# Designing a minibinder for a UspA domain

How does a small protein grip a surface where hydrophobic side chains lie among charged ones, and helices flank a β-strand? Burying nonpolar surface is favorable, but every polar group taken out of water needs a new partner. This site on a UspA domain-containing protein from Eubacteriales poses that problem.

Target sequence: MNKQTPILVLVTLQYASARLIRKGVDVAMKKGCPLHVLHVTSMPDKVQGEPAINAKVLDYLYALSGEAGAEMCVIAAEVPVTAIANYAQKHGVRQLIMGGGENSHGMAQTLSQLMPGVRVEIVMQEDAIA

Starting binder, 87 residues: MRKRLLEKYEIELNSKDKEARAEFLLELLRELARHEGWRGKAFKRIAGIIEAVAEMPEPNFTVEIEPVSPTEFEVHLRRKSPEEEEQ

Backbone model:
Amino acid sequence: MNKQTPILVLVTLQYASARLIRKGVDVAMKKGCPLHVLHVTSMPDKVQGEPAINAKVLDYLYALSGEAGAEMCVIAAEVPVTAIANYAQKHGVRQLIMGGGENSHGMAQTLSQLMPGVRVEIVMQEDAIA
Amino acid sequence: MRKRLLEKYEIELNSKDKEARAEFLLELLRELARHEGWRGKAFKRIAGIIEAVAEMPEPNFTVEIEPVSPTEFEVHLRRKSPEEEEQ
Repeated sequence: MNKQTPILVLVTLQYASARLIRKGVDVAMKKGCPLHVLHVTSMPDKVQGEPAINAKVLDYLYALSGEAGAEMCVIAAEVPVTAIANYAQKHGVRQLIMGGGENSHGMAQTLSQLMPGVRVEIVMQEDAIA
Repeated sequence: MRKRLLEKYEIELNSKDKEARAEFLLELLRELARHEGWRGKAFKRIAGIIEAVAEMPEPNFTVEIEPVSPTEFEVHLRRKSPEEEEQ
């Protein structure tokens, strides 16, 4: 029985994350697994008095996650990779999907070392927008 | 009690009255200004989420806040149950 082994998608709270969530939905549906969508923030984002997060973006990403019945979670932590690893262990995650970027390979390598039983997959974001 | 305080925050953030959520956000931001140490910093890190939820006319989700450790907590955006939607 595999229904307790969720797929984890790491997102930023931007419209560009839609591609990552859709990939996660596809994988979760093919495997018959739950889907978790996670954002981790490590810095205060209120210095100039402007909100860092657009409510329309949040609502959109939440609705998209809901197509697979996914939970959407935000963690505030000083050390993001540790928080991700603890979340994955708590929920029995064995597959993690994240976006590509300049530092994504280093982060994916660190996560793979912290979570040796978890497959970390990078999806290139530039295919979606630019 | 930490757990009781977070449960109060959940109730206020899930109010159907947008003006009540906005008033709660202002009160929460005043309390965060008083707090020192990691807990205050953690809440400031998710202030953007709290503001976004407070600005929504009718959120399609229920907000749940759960402490995980002395230095971190989770904010879950859970789908409303059929009973919650009928109210």

All structures, gains, losses and ties described here are computed rather than measured. Each design is made from, and compared with, the best so far, called the reference. Mutations are always in the binder.

## The second helix, third strand and nearby loops

What do K44->H in the second helix and F73->D in the third strand do together? The starting binder has no reliable placement on the target, so neither residue has known contacts. The design scores about level with it and is equally hard to place. Neither mutation is kept.

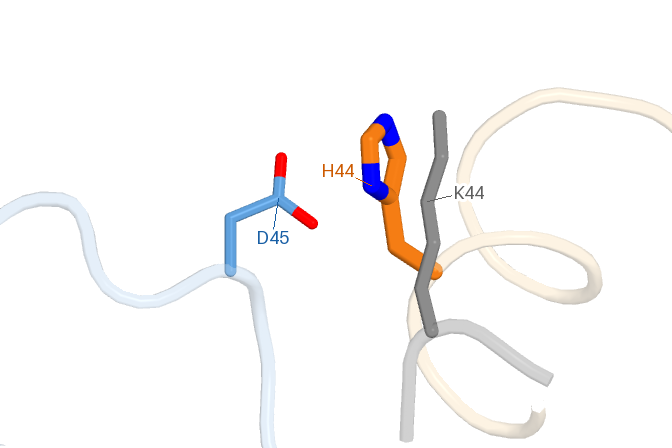
K44->H near target D45, with the old side chain gray, the new one orange and target residues blue. Each close-up shows one of several predicted models, with close polar atoms joined by dashes; the text counts only contacts that most of the models share.

What about M56->F in a loop with V68->I in the second strand? Again, the old contacts are unknown. This design is predicted to bind more tightly and becomes the reference. It has a defined pose, with F56 against target L58, D59 and Y62, and I68 just grazing target K90. An aromatic ring plausibly suits that leucine and tyrosine patch, though neither mutation is tested alone.

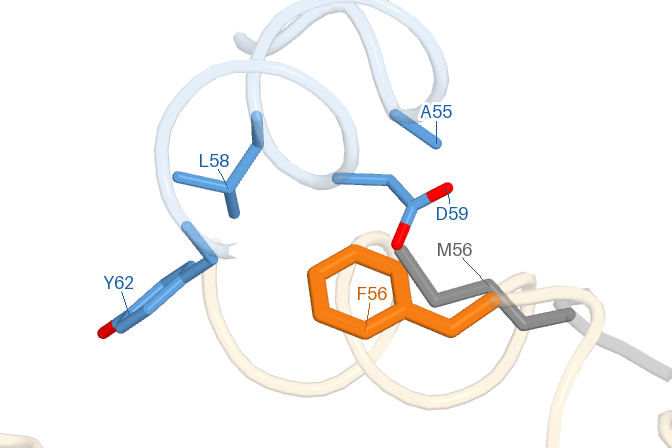
M56->F with target A55, L58, D59 and Y62.

How does E72->V fare in the third strand, where the glutamate rests on target I75, A77 and A83? It scores far below the reference, and the pose becomes uncertain. Valine might seem a natural match for these nonpolar neighbors, so the contacts do not explain the loss.

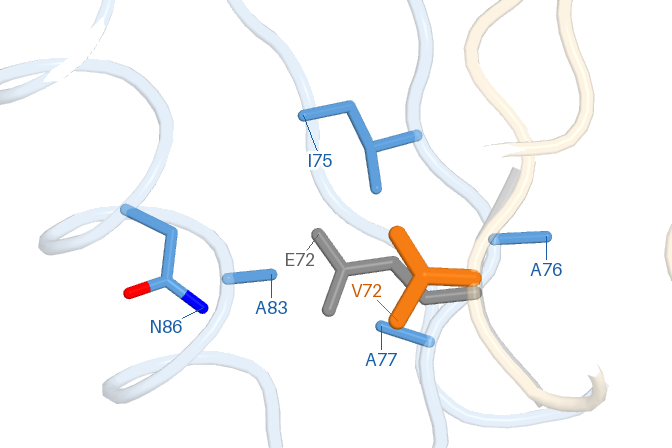
E72->V with target I75, A77 and A83.

What follows from R45->K with E86->L? R45, in the second helix, lies against target S42, A77 and E78, while loop residue E86 has no lasting partner. The pair is predicted to impair binding, and the binder can no longer be placed reliably. Lysine may be a poor substitute for arginine's broad guanidinium group, but either mutation could be responsible.

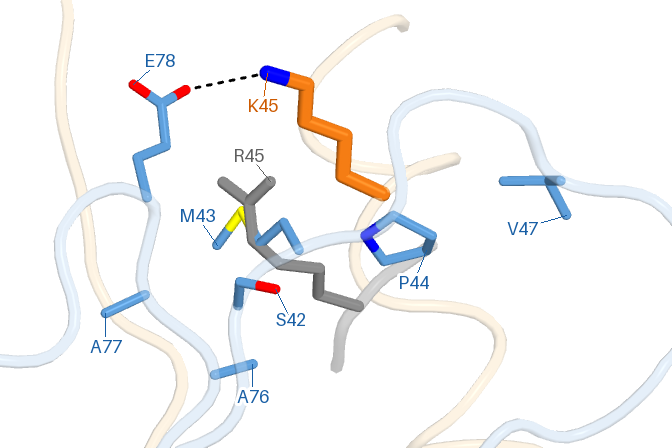
R45->K with target S42, A77 and E78.

## Along the paired strands

What does F73->V do, at a position whose backbone hydrogen-bonds to that of target A76? The design comes out far ahead in the prediction and becomes the reference, carrying F56 and I68 with it. V73 keeps the bond. Binder T71 gains a backbone hydrogen bond and packing with target E78, and binder R79 reaches target Y62, while binder K44 and R45 release target D45 and S42. Compact, β-branched valine favors strands and probably lets the pairing extend.

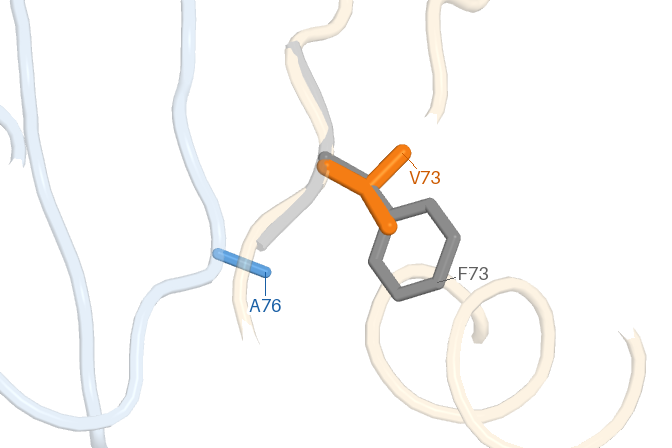
F73->V beside target A76.

How does E72->F compare, now that the glutamate touches target A77 and A83? It is a much poorer predicted binder, although the ring meets target I75, A83 and N86. With both a small and a large hydrophobic replacement behind, glutamate's charge or polarity may matter, even without an evident salt bridge.

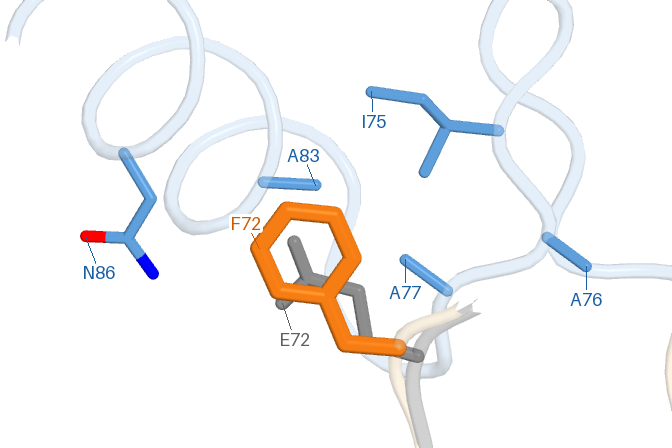
E72->F with target I75, A77, A83 and N86.

What happens with H76->Y and K80->P? H76, in the third strand, touches target C73, and loop residue K80 has no regular contact. The design scores below the reference. The tyrosine keeps target C73, adds target E71, Y87 and H91, and hydrogen-bonds to that histidine, while P80 stays unengaged. Binder K44 gains target P44 and D45, but binder T71 loses its packing against target E78.

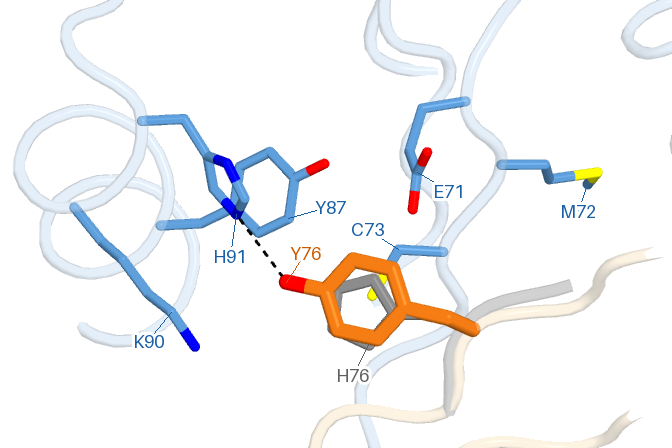
H76->Y with target E71, C73, Y87 and H91.

And H76->Y alone, replacing the same histidine beside target C73? It too is predicted to bind more weakly, so the loss does not require the proline. Tyrosine makes the same added contacts, and binder R45 touches target E78. Perhaps fitting the larger ring among polar groups costs more than those contacts return.

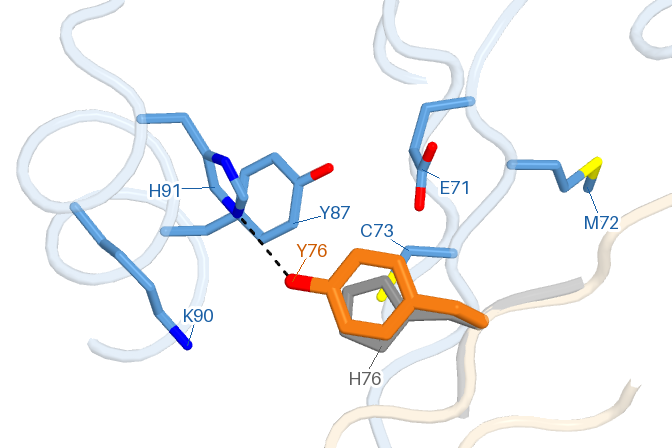
The single mutation H76->Y with target E71, C73, Y87 and H91.

## The second helix and the loop after it

What is the effect of R2->K with P57->S? Both sit in loops, where R2 has no consistent partner and P57 leans on target D59. The design comes out far behind in the prediction. K2 remains unengaged, S57 hydrogen-bonds to target D59 through backbone and side chain, and binder R45 meets target M43 and A76. Lost loop rigidity is a possible cause, though this pair cannot separate the mutations.

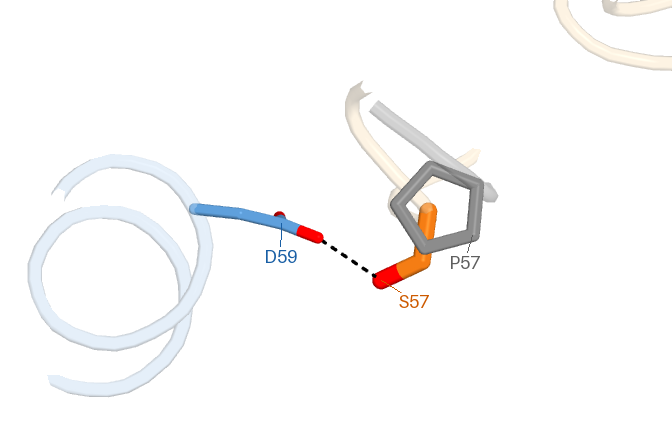
P57->S beside target D59.

How does G48->E fare in the second helix, where glycine only brushes target I53? It is predicted to impair binding greatly. The glutamate makes glancing contact with target A52 and I53, and nearby binder residues pick up target T41 and M43. A long, charged side chain may fit poorly beside this nonpolar stretch of the target.

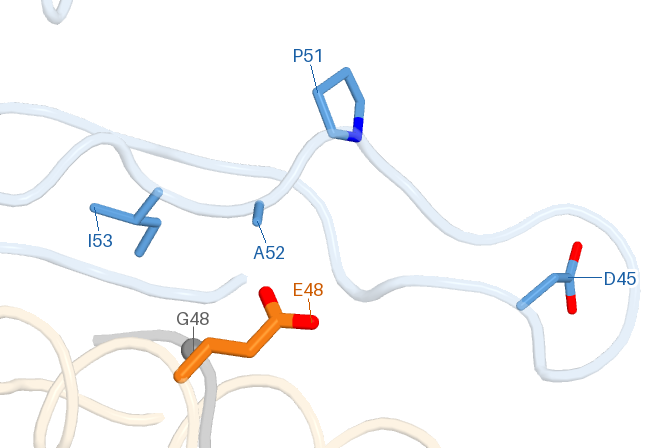
G48->E with target D45, P51, A52 and I53.

What does P57->S do by itself, replacing the ring that rests on target D59? It scores far below the reference. Serine again hydrogen-bonds to that aspartate, but the pose shifts. Binder R45 gains a salt bridge with target E78, binder T71 loses its hold on that residue, and binder I49 moves from target V74 to A76. Proline probably holds the loop in a shape worth more than the new bonds.

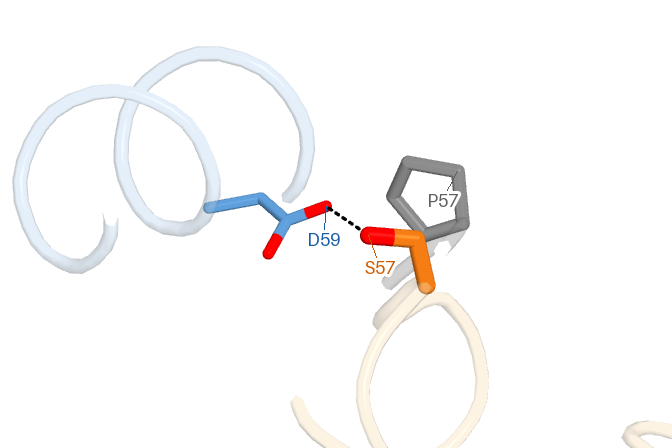
The single mutation P57->S beside target D59.

What about G40->P, at a second-helix position with no persistent target contact? The design is predicted to bind far more weakly. Proline finds no partner either, yet binder R45 gains target S42, A77 and E78, and binder T71 loses packing with target E78. The effect is presumably indirect, with proline constraining the helix backbone.

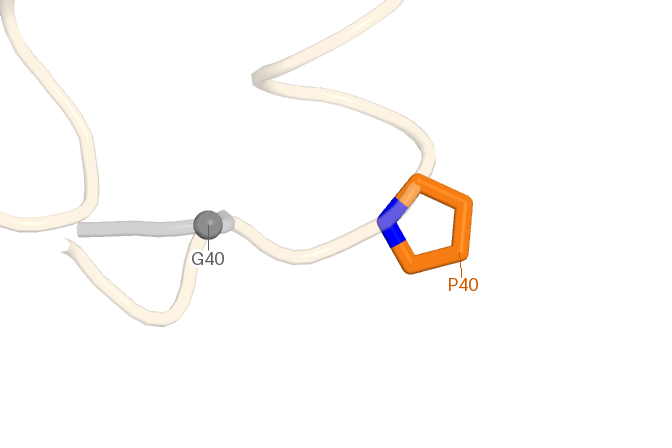
G40->P, with the old binder laid onto the new pose and no target residue near enough to draw.

## The third strand and the loop before it

How does V73->L compare, given valine's backbone bond with target A76? It is a far poorer predicted binder. Leucine loses that bond and only skims target A76 and A77. Binder P57, E72 and E74 also lose contact with target D59, A77 and C73, respectively. Like phenylalanine, leucine is larger than valine and lacks β-branching, which may unsettle the strand.

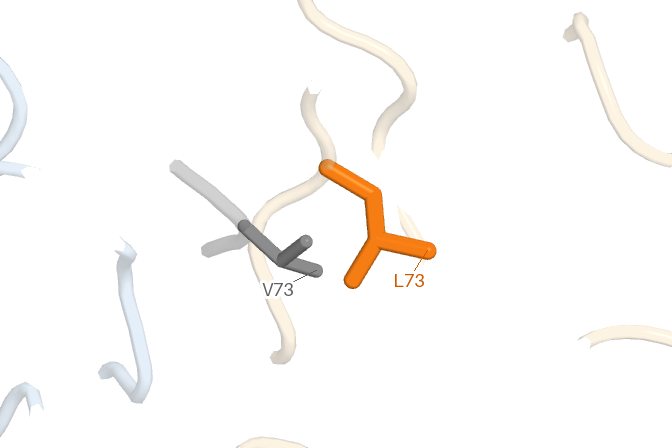
V73->L, with the old binder overlaid on the new pose and no target residue close enough to show.

What does E74->K do, where glutamate lies across target C73 and I75 and forms a salt bridge with target K90? The design comes out far behind in the prediction. Lysine keeps the packing but puts a positive charge beside target K90, and binder F56 loses target Y62. Trading attraction for repulsion is the likely cause.

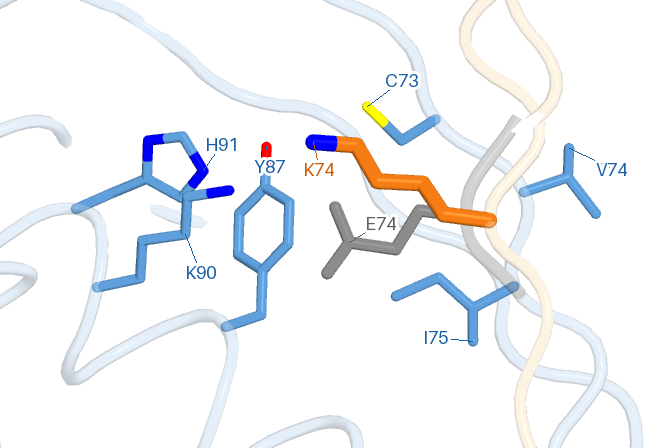
E74->K with target C73, I75 and K90.

What comes of T71->S, at the loop residue that touches target E78 and pairs with its backbone? Predicted binding is essentially unchanged, and the reference keeps threonine. Serine preserves both interactions, suggesting that threonine's methyl group adds little.

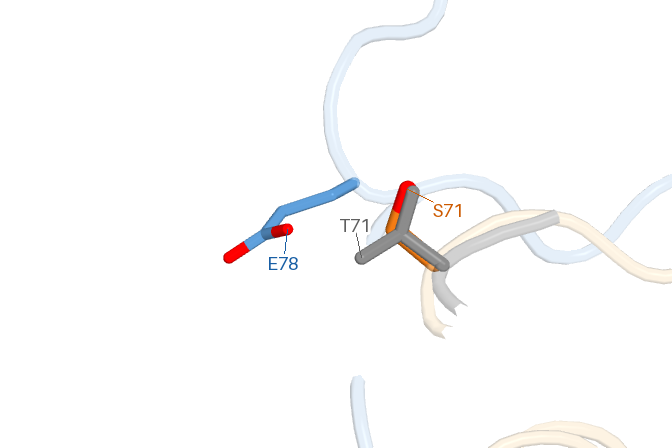
T71->S beside target E78.

How does V73->M fare at the position paired with target A76? It scores far below the reference, with no dependable pose. Flexible methionine joins leucine and phenylalanine behind valine, consistent with a preference for a short, β-branched side chain.

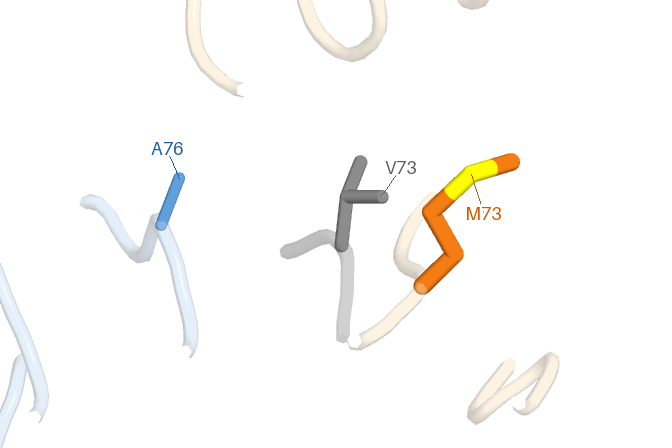
V73->M beside target A76, with the variant laid onto the earlier design's pose.

## The whole interface

The best design carries M56->F, V68->I and F73->V, and is predicted to bind far more tightly than the start, with a confidently modelled interface.

Final sequence: MRKRLLEKYEIELNSKDKEARAEFLLELLRELARHEGWRGKAFKRIAGIIEAVAEFPEPNFTVEIEPISPTEVEVHLRRKSPEEEEQ

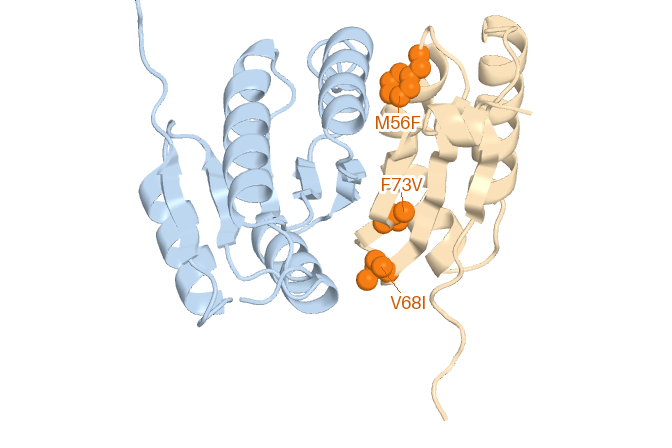
The final complex, with the target pale blue, the binder pale orange and side chains that differ from the start as orange spheres.

The predictions favor a binder that pairs with the target's strand, with the backbones of binder T71, V73, V75 and L77 bonded to target E78, A76, V74 and M72, respectively. Along this stretch they favor threonine or serine at 71, glutamate at 72, valine at 73 and histidine over tyrosine at 76. Acidic side chains at binder 66 and 74 complement target K90.

Beside the strand, binder F56, L77 and R79 gather around target Y62, while binder I49, A52 and E55 cover the region of target I53 and A55. The favored design has an aromatic ring at 56, proline at 57 and glycine at 40 and 48.

The predictions argue against longer side chains at binder 73, hydrophobic ones at 72, positive charge at 74, glutamate at 48 and proline at 40. They also disfavor trading P57 or H76 for extra hydrogen bonds, since a residue that makes more contacts can still give a poorer predicted binder.